User: What surface of the target does this binder cover? The target is holo-[acyl-carrier-protein] synthase from Micrococcales, and the binder is a 64-residue minibinder.

Target sequence: MMSSVVTTGVDLVDCARIARMLKEDTTFMDLAFTAAEQEDSKADPARLGARWAGKEAAMKALGQGIGAIAPLDIEIRRSENGAPTLELSGSAKARAHELGITDWSVALSHEGGFAVAFVIMMKGGLGV

Starting binder: SNRKSMSMAEAEPLILAALVALKKAKEKGNEEEVKELKDLLKSAGHFTEEEFKEKFNEIIEKHQ

Folding the sequences together gives this model.
């Protein structure tokens, strides 16, 4: 088995800033968040802010930003036990494949009007 | 990659500028400008910083 290399990303978001962007109702919402993320978040700036931070953290871990990776190709949901999950599709998954990344995880927290996300991605070996 | 991608933190001022312009276009009742700004924002994940700026400026100049 080949040694794994870990790449990480972290982002801190001021939820008041997210609330300002959300004032343009569905345009920012639809640009940045999947239908499932919108349903999970119920227009709550703290929940949406955490997901926005998660998308940025994932992009940092992948080493590419908007223009190369679409925010909608990074989806942050909750599992049935409430833990956050990170799903990559389209441009984000293609980039992960380029880097040999096989596994990823996300942690979210919020306090004091800020949301933080931390993403870990692992480059796998041959996966035998 | 060396594609001219931008972080979401770098994109945020551009997205916010487009959202502010969109709000002003709605207040003016310029439905064509509103549609064009919404389309630009929805396409943000497909543009480099320079492409986004170019298209944003084109829209603004067209509707001055």
């Amino acid at each position: 088995m080949m040694s794994s290399v870990v790449t990480t990303g972290v982002d801190l978001v001021d939820c008041a800033r997210i609330a300002r962007m959300l004032k343009e109702d569905t345009t920012f919402m639809d640009l940045a968040f999947t239908a499932a993320e919108q349903e999970d978040s119920k227009a709550d700036p703290a929940r949406l802010g955490a997901r926005w931070a998660g998308k940025e953290a994932a992009m940092k871990a992948l080493g590419q930003g908007i223009g190369a990776i679409a925010p909608l190709d990074i989806e942050i949901r909750r599992s049935e036990n409430g833990a956050p999950t990170l799903e990559l599709s389209g441009s984000a998954k293609a980039r992960a494949h380029e880097l040999g990344i096989t596994d990823w995880s996300v942690a979210l927290s919020h306090e004091g009007g800020f949301a933080v996300a931390f993403v870990i991605m692992m480059k796998g070996g041959l996966g035998v | 990659s060396n594609r001219k991608s931008m972080s979401m933190a770098e994109a945020e001022p551009l997205i916010l500028a487009a959202l502010v312009a969109l709000k002003k276009a709605k207040e003016k009742g310029n439905e064509e400008e509103v549609k064009e700004l919404k389309d630009l924002l929805k396409s943000a994940g497909h543009f480099t910083e320079e492409e986004f700026k170019e298209k944003f400026n084109e829209i603004i100049e067209k509707h001055q």

Expert: It covers a helical stretch of the target from Arg17 to Leu31, a second patch around Trp52, Lys55, Glu56 and Met59, and the loop containing Gly65, Ile66 and Gly67. The structures are modeled, so every contact and binding effect here is a prediction, not a measurement.

User: Take the starting binder as the running best. With E12D, is binding to the target tightened or loosened?

Expert: Greatly loosened, by the look of the prediction. The binder's Glu12, in its first helix, forms a salt bridge with target Arg17 and rests against target Met21. With aspartate, no reliable bound arrangement emerges. The charge is the same, but a side chain one carbon shorter may not reach the arginine.

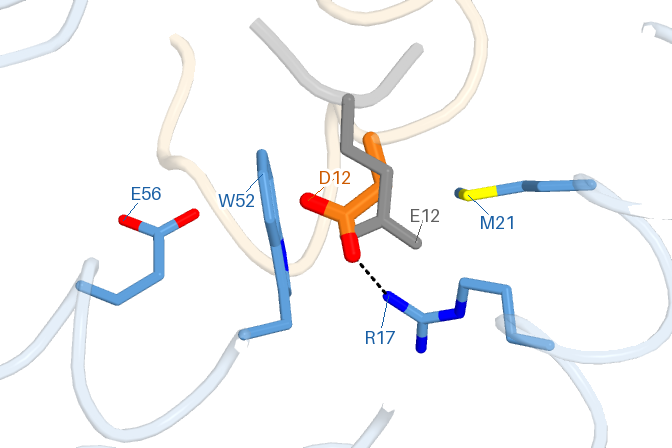
E12D beside target Arg17, Met21, Trp52 and Glu56, with the old side chain gray, the new one orange and target residues blue. In every panel, a dashed line is a polar contact in that particular model; the text follows the consensus of the predictions, so the two can differ.

User: Could you check whether G45Y gives the target a stronger partner than the running best?

Expert: No, a weaker one is predicted. Gly45, in the binder's second helix, grazes target Ile66 and Gly67, and the tyrosine variant cannot be placed with confidence. There is probably little room for a ring so close to that loop.

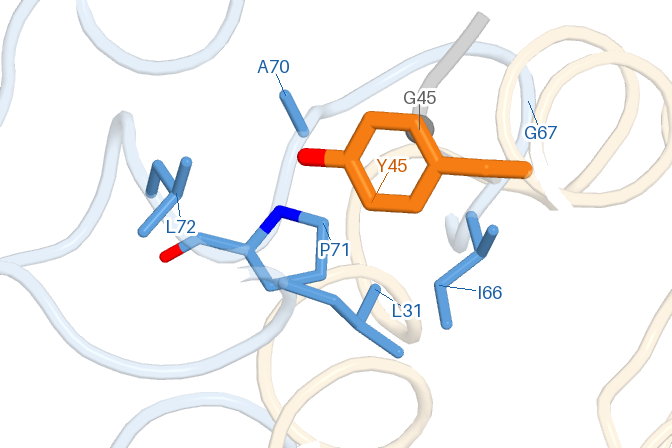
G45Y overlaid on the earlier pose, near target Leu31, Ile66, Gly67 and Pro71.

User: Compare the A11E variant with the running best: which binds the target more tightly?

Expert: The running best, by a wide predicted margin. Ala11, in the binder's first helix, sits against target Ile66, while the glutamate variant has no dependable placement. A long, charged side chain likely fits poorly where a methyl group meets a hydrophobic surface.

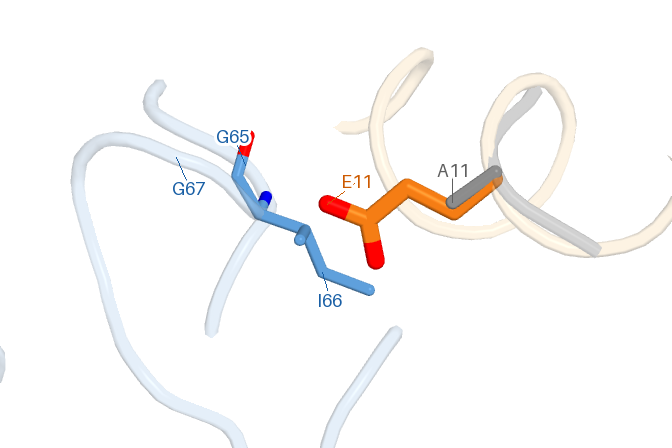
A11E overlaid on the earlier pose, beside target Gly65, Ile66 and Gly67.

User: Would the F47M variant bind more weakly than the running best, or more strongly?

Expert: More weakly, the prediction suggests. Phe47 lies in a binder loop and only brushes target Gly67, and with methionine the binding geometry is uncertain. So light a contact does not explain the loss, though the ring may help shape the binder's own loop.

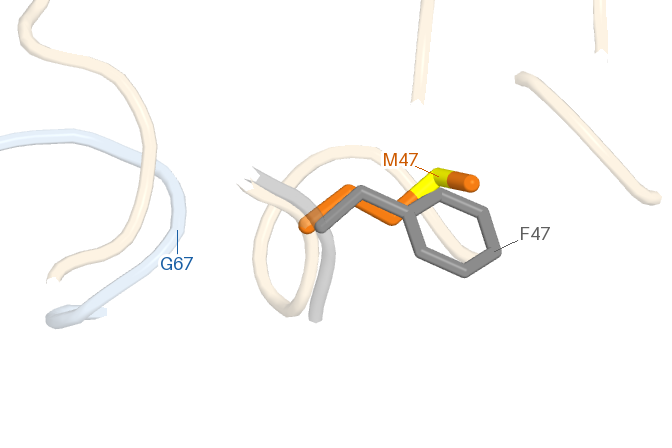
F47M overlaid on the earlier pose, next to target Gly67.

User: Tell me if A9L compromises binding.

Expert: Yes, predicted binding is badly compromised. Ala9, in the binder's first helix, is just within reach of target Glu56, and the leucine variant finds no convincing fit. The larger, nonpolar side chain may crowd that charged residue.

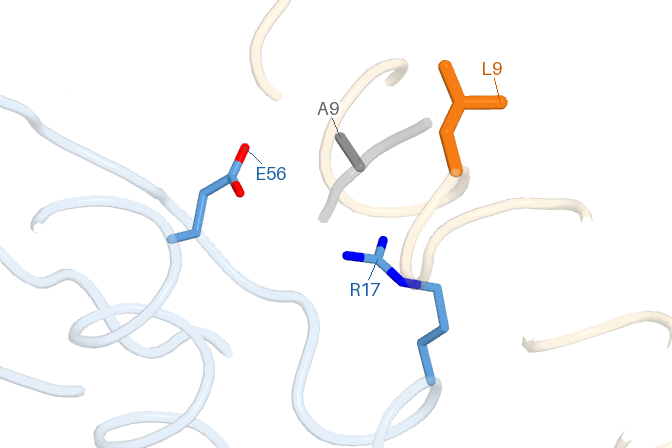
A9L overlaid on the earlier pose, with target Arg17 and Glu56.

User: Does K38H reduce the binder's affinity for the target?

Expert: Yes, it reduces the computed affinity. Lys38, in the binder's second helix, skims target Thr27, and the histidine variant has no trustworthy bound structure. The contacts say little about why, although histidine is generally a poorer helix former. The starting binder remains the running best.

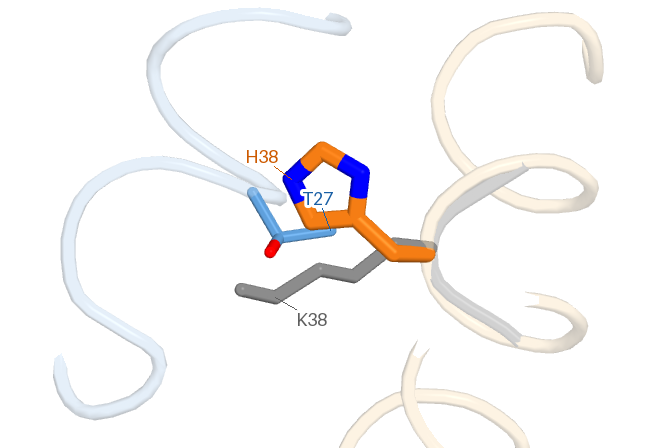
K38H overlaid on the earlier pose, near target Thr27.

User: With L16M, is binding tightened or loosened?

Expert: Tightened, going by the prediction. In the binder's first helix, Leu16 contacts only target Met21, whereas Met16 lies across target Arg20, Met21 and Glu24. The longer, unbranched chain probably follows the hydrocarbon portions of those side chains better. Elsewhere, binder Gly45 gains a backbone hydrogen bond with target Gly67, and binder Ala11 loses its packing against target Ile66. L16M is carried forward.

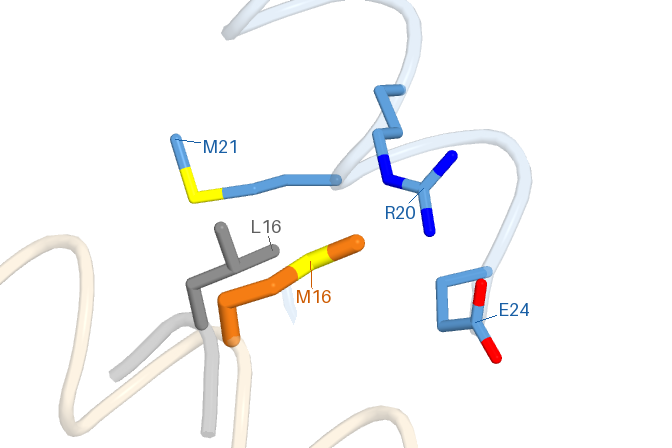
L16M with target Arg20, Met21 and Glu24.

User: Could you check whether H46N gives the target a stronger partner than this new running best?

Expert: No, the expected partner is weaker. His46, in the binder's second helix, lightly touches target Gly67 and Ala70, while asparagine keeps no consistent contact. Binder Ile15 gains packing with target Met21, but binder Leu22 loses target Thr27. The histidine ring may fit beside the target loop in a way a small amide cannot.

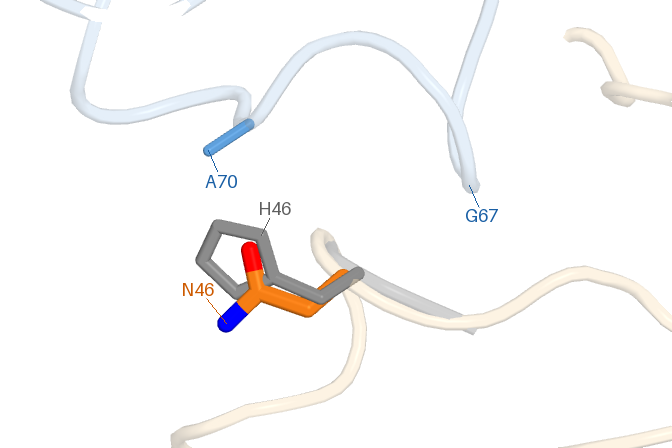
H46N beside target Gly67 and Ala70.

User: Compare the H46Q variant with the running best: which binds more tightly?

Expert: The running best does, as modeled. Glutamine also fails to keep histidine's light contacts with target Gly67 and Ala70. Binder Ile15 and Lys42 pick up target Met21 and Leu31, respectively, but binder Arg3 and Gly45 both lose hydrogen bonds to the backbone of target Gly67. A longer amide is no substitute, which suggests that shape matters more than reach.

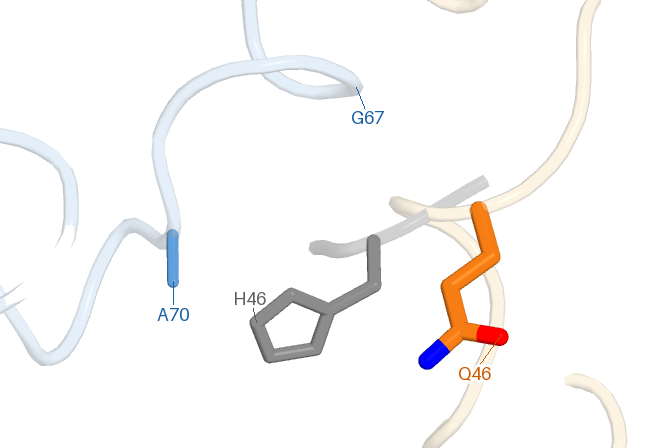
H46Q beside target Gly67 and Ala70.

User: Would the M8E variant bind more weakly than the running best, or more strongly?

Expert: Far more weakly, according to the prediction. Met8, in the binder's first helix, nestles among target Trp52, Lys55, Glu56, Met59 and Ile66, and its backbone hydrogen bonds to Glu56. The glutamate variant has no reliable placement. Burying a negative charge in this largely nonpolar pocket, beside another glutamate, is probably costly.

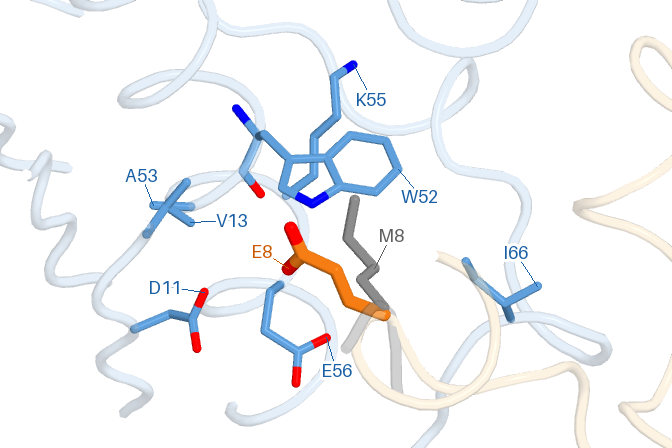
M8E overlaid on the earlier pose, among target Trp52, Lys55, Glu56 and Ile66.

User: Tell me if V20K compromises binding.

Expert: It doesn't; it strengthens predicted binding. Val20, in the binder's first helix, leans on target Glu24, and so does Lys20. A positive charge near that acidic side chain plausibly helps, although no salt bridge appears. Binder Met8 also gains contact with target Pro71, while binder Ile15 loses target Phe28. After this step, the running best carries L16M and V20K.

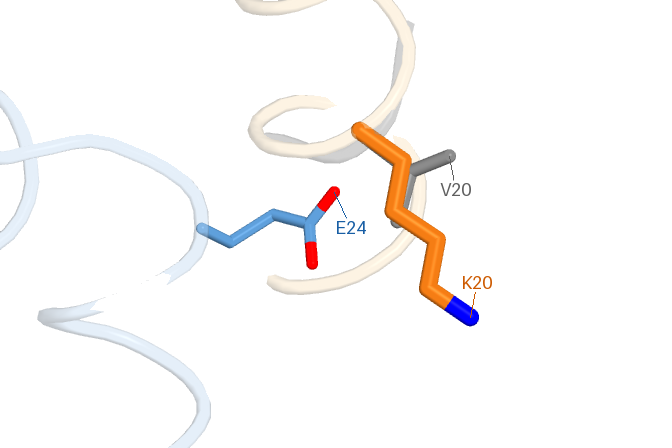
V20K next to target Glu24.

User: Does H46D reduce the binder's affinity for the target?

Expert: Yes, the expected affinity falls. Binder Asp46 still grazes target Gly67 but lacks histidine's touch on target Ala70. Binder Met8 loses target Pro71, while binder Ile15 and Leu19 gain target Phe28 and Asp25, respectively. Since the neutral amides also fare worse, the missing ring is a likelier common cause than charge.

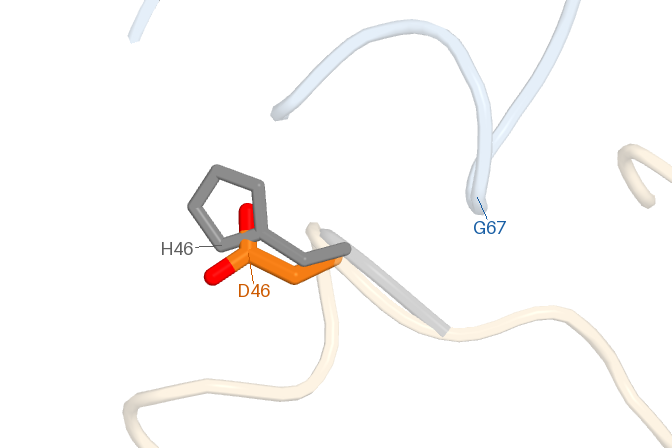
H46D next to target Gly67.

User: With S7H, is binding tightened or loosened?

Expert: Sharply loosened, in the prediction. Ser7, in the loop before the binder's first helix, only skims target Glu56 and Ile66, whereas His7 hydrogen bonds to Glu56. Binder Glu12 and Leu19 add packing with target Arg17 and Asp25, respectively, and binder Met8 loses target Pro71. These contacts do not explain so large a drop. Serine often caps the start of a helix, and losing that role could outweigh a new hydrogen bond.

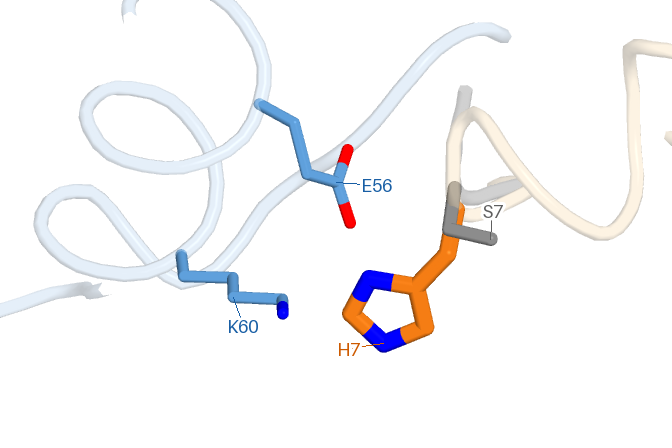
S7H with target Glu56 and Lys60.

User: Could you check whether M8N gives the target a stronger partner than the running best?

Expert: No, a much weaker one is computed. Binder Met8 here contacts target Trp52, Lys55, Glu56, Met59, Ile66 and Pro71, and the asparagine variant cannot be positioned with any certainty. Asparagine is neutral yet fares badly like glutamate, so the pocket seems to need nonpolar bulk.

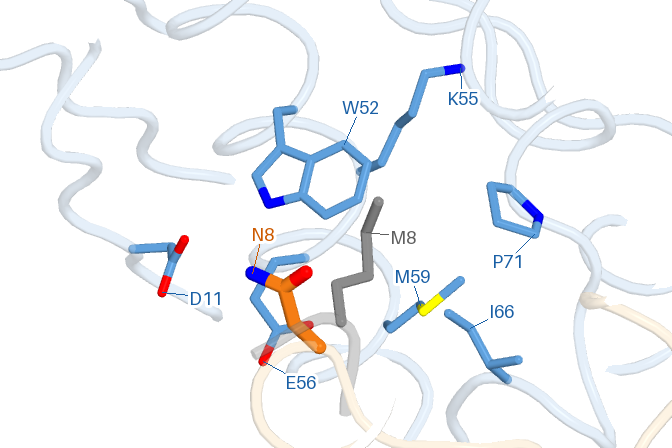
M8N overlaid on the earlier pose, among target Trp52, Lys55, Glu56, Met59, Ile66 and Pro71.

User: Compare the K20Y variant with the running best: which binds more tightly?

Expert: The running best, and the predicted gap is large. Binder Tyr20 rests against target Glu24 as lysine does, but binder Met8 loses target Pro71. Losing the positive charge may contribute. Valine is uncharged too, however, so the bulky ring may carry a further cost that the contacts do not reveal.

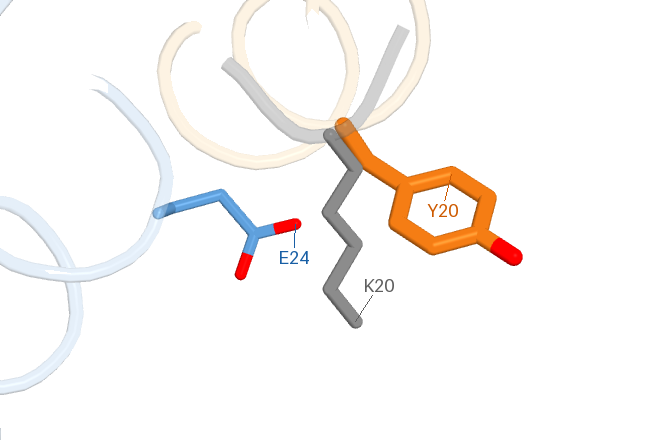
K20Y next to target Glu24.

User: Would the A44I variant bind more weakly than the running best, or more strongly?

Expert: More strongly, the prediction indicates. Ala44, in the binder's second helix, brushes target Ile66, while Ile44 lightly reaches both that residue and target Leu31. Binder Phe47 also gains a backbone hydrogen bond with target Gly67. The larger hydrophobic side chain may take up space between the two nonpolar residues and steady the binder against the loop. A44I is carried forward.

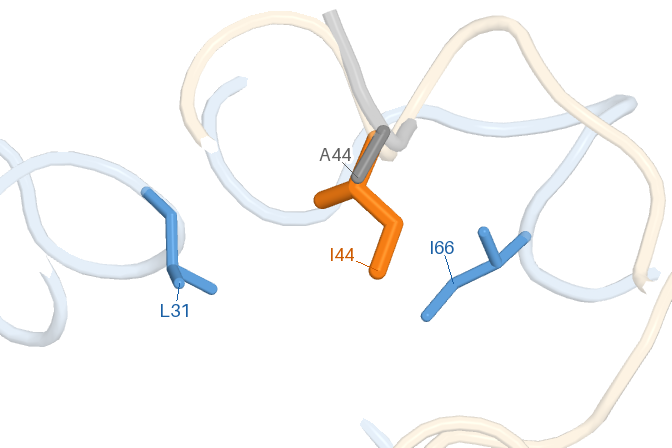
A44I with target Leu31 and Ile66.

User: Which design ranks best overall?

Expert: The one carrying L16M, V20K and A44I, whose predicted binding is far better than that of the start, with a confidently modeled interface.

Its sequence: SNRKSMSMAEAEPLIMAALKALKKAKEKGNEEEVKELKDLLKSIGHFTEEEFKEKFNEIIEKHQ

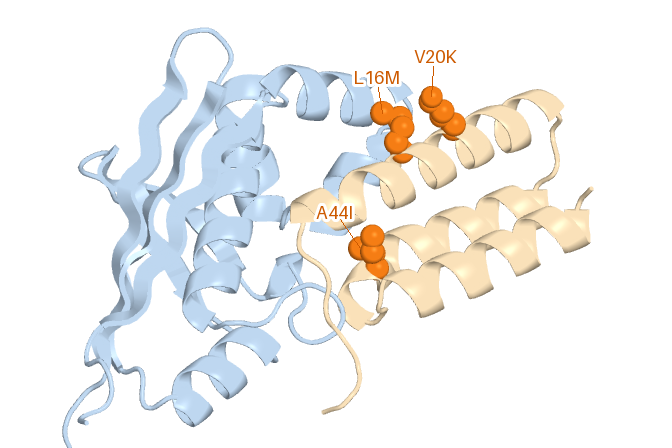
The whole final complex, with the target pale blue, the binder pale orange and the side chains changed by L16M, V20K and A44I as orange spheres.

User: What does this target want from a binder?

Expert: The predictions favor a first helix anchored by a long, nonpolar side chain, Met8, in the pocket around target Trp52, Met59 and Ile66. Binder Glu12 supplies an acid long enough to pair with target Arg17, and it also hydrogen bonds to target Trp52. Hydrophobic Ile15, Met16 and Leu19 on the binder gather around target Met21. Farther along, binder Lys20 brings positive charge near target Glu24, and binder Lys26 forms a salt bridge with target Asp25, though no edit tests that pair.

On the binder's second helix, the predictions favor hydrophobic side chains, Leu41 and Ile44, near target Leu31. The target loop from Gly65 to Gly67 is held largely through hydrogen bonds to its backbone, from binder Arg3, Ser5, Met6, Gly45 and Phe47.

They argue against polar or charged replacements for binder Met8, a shorter acid at position 12, glutamate at 11, tyrosine at 20 and histidine at 38. They also favor keeping the binder's Ser7, Ala9 and Gly45 small and retaining the rings of His46 and Phe47, even though their side chains make little or no contact with the target.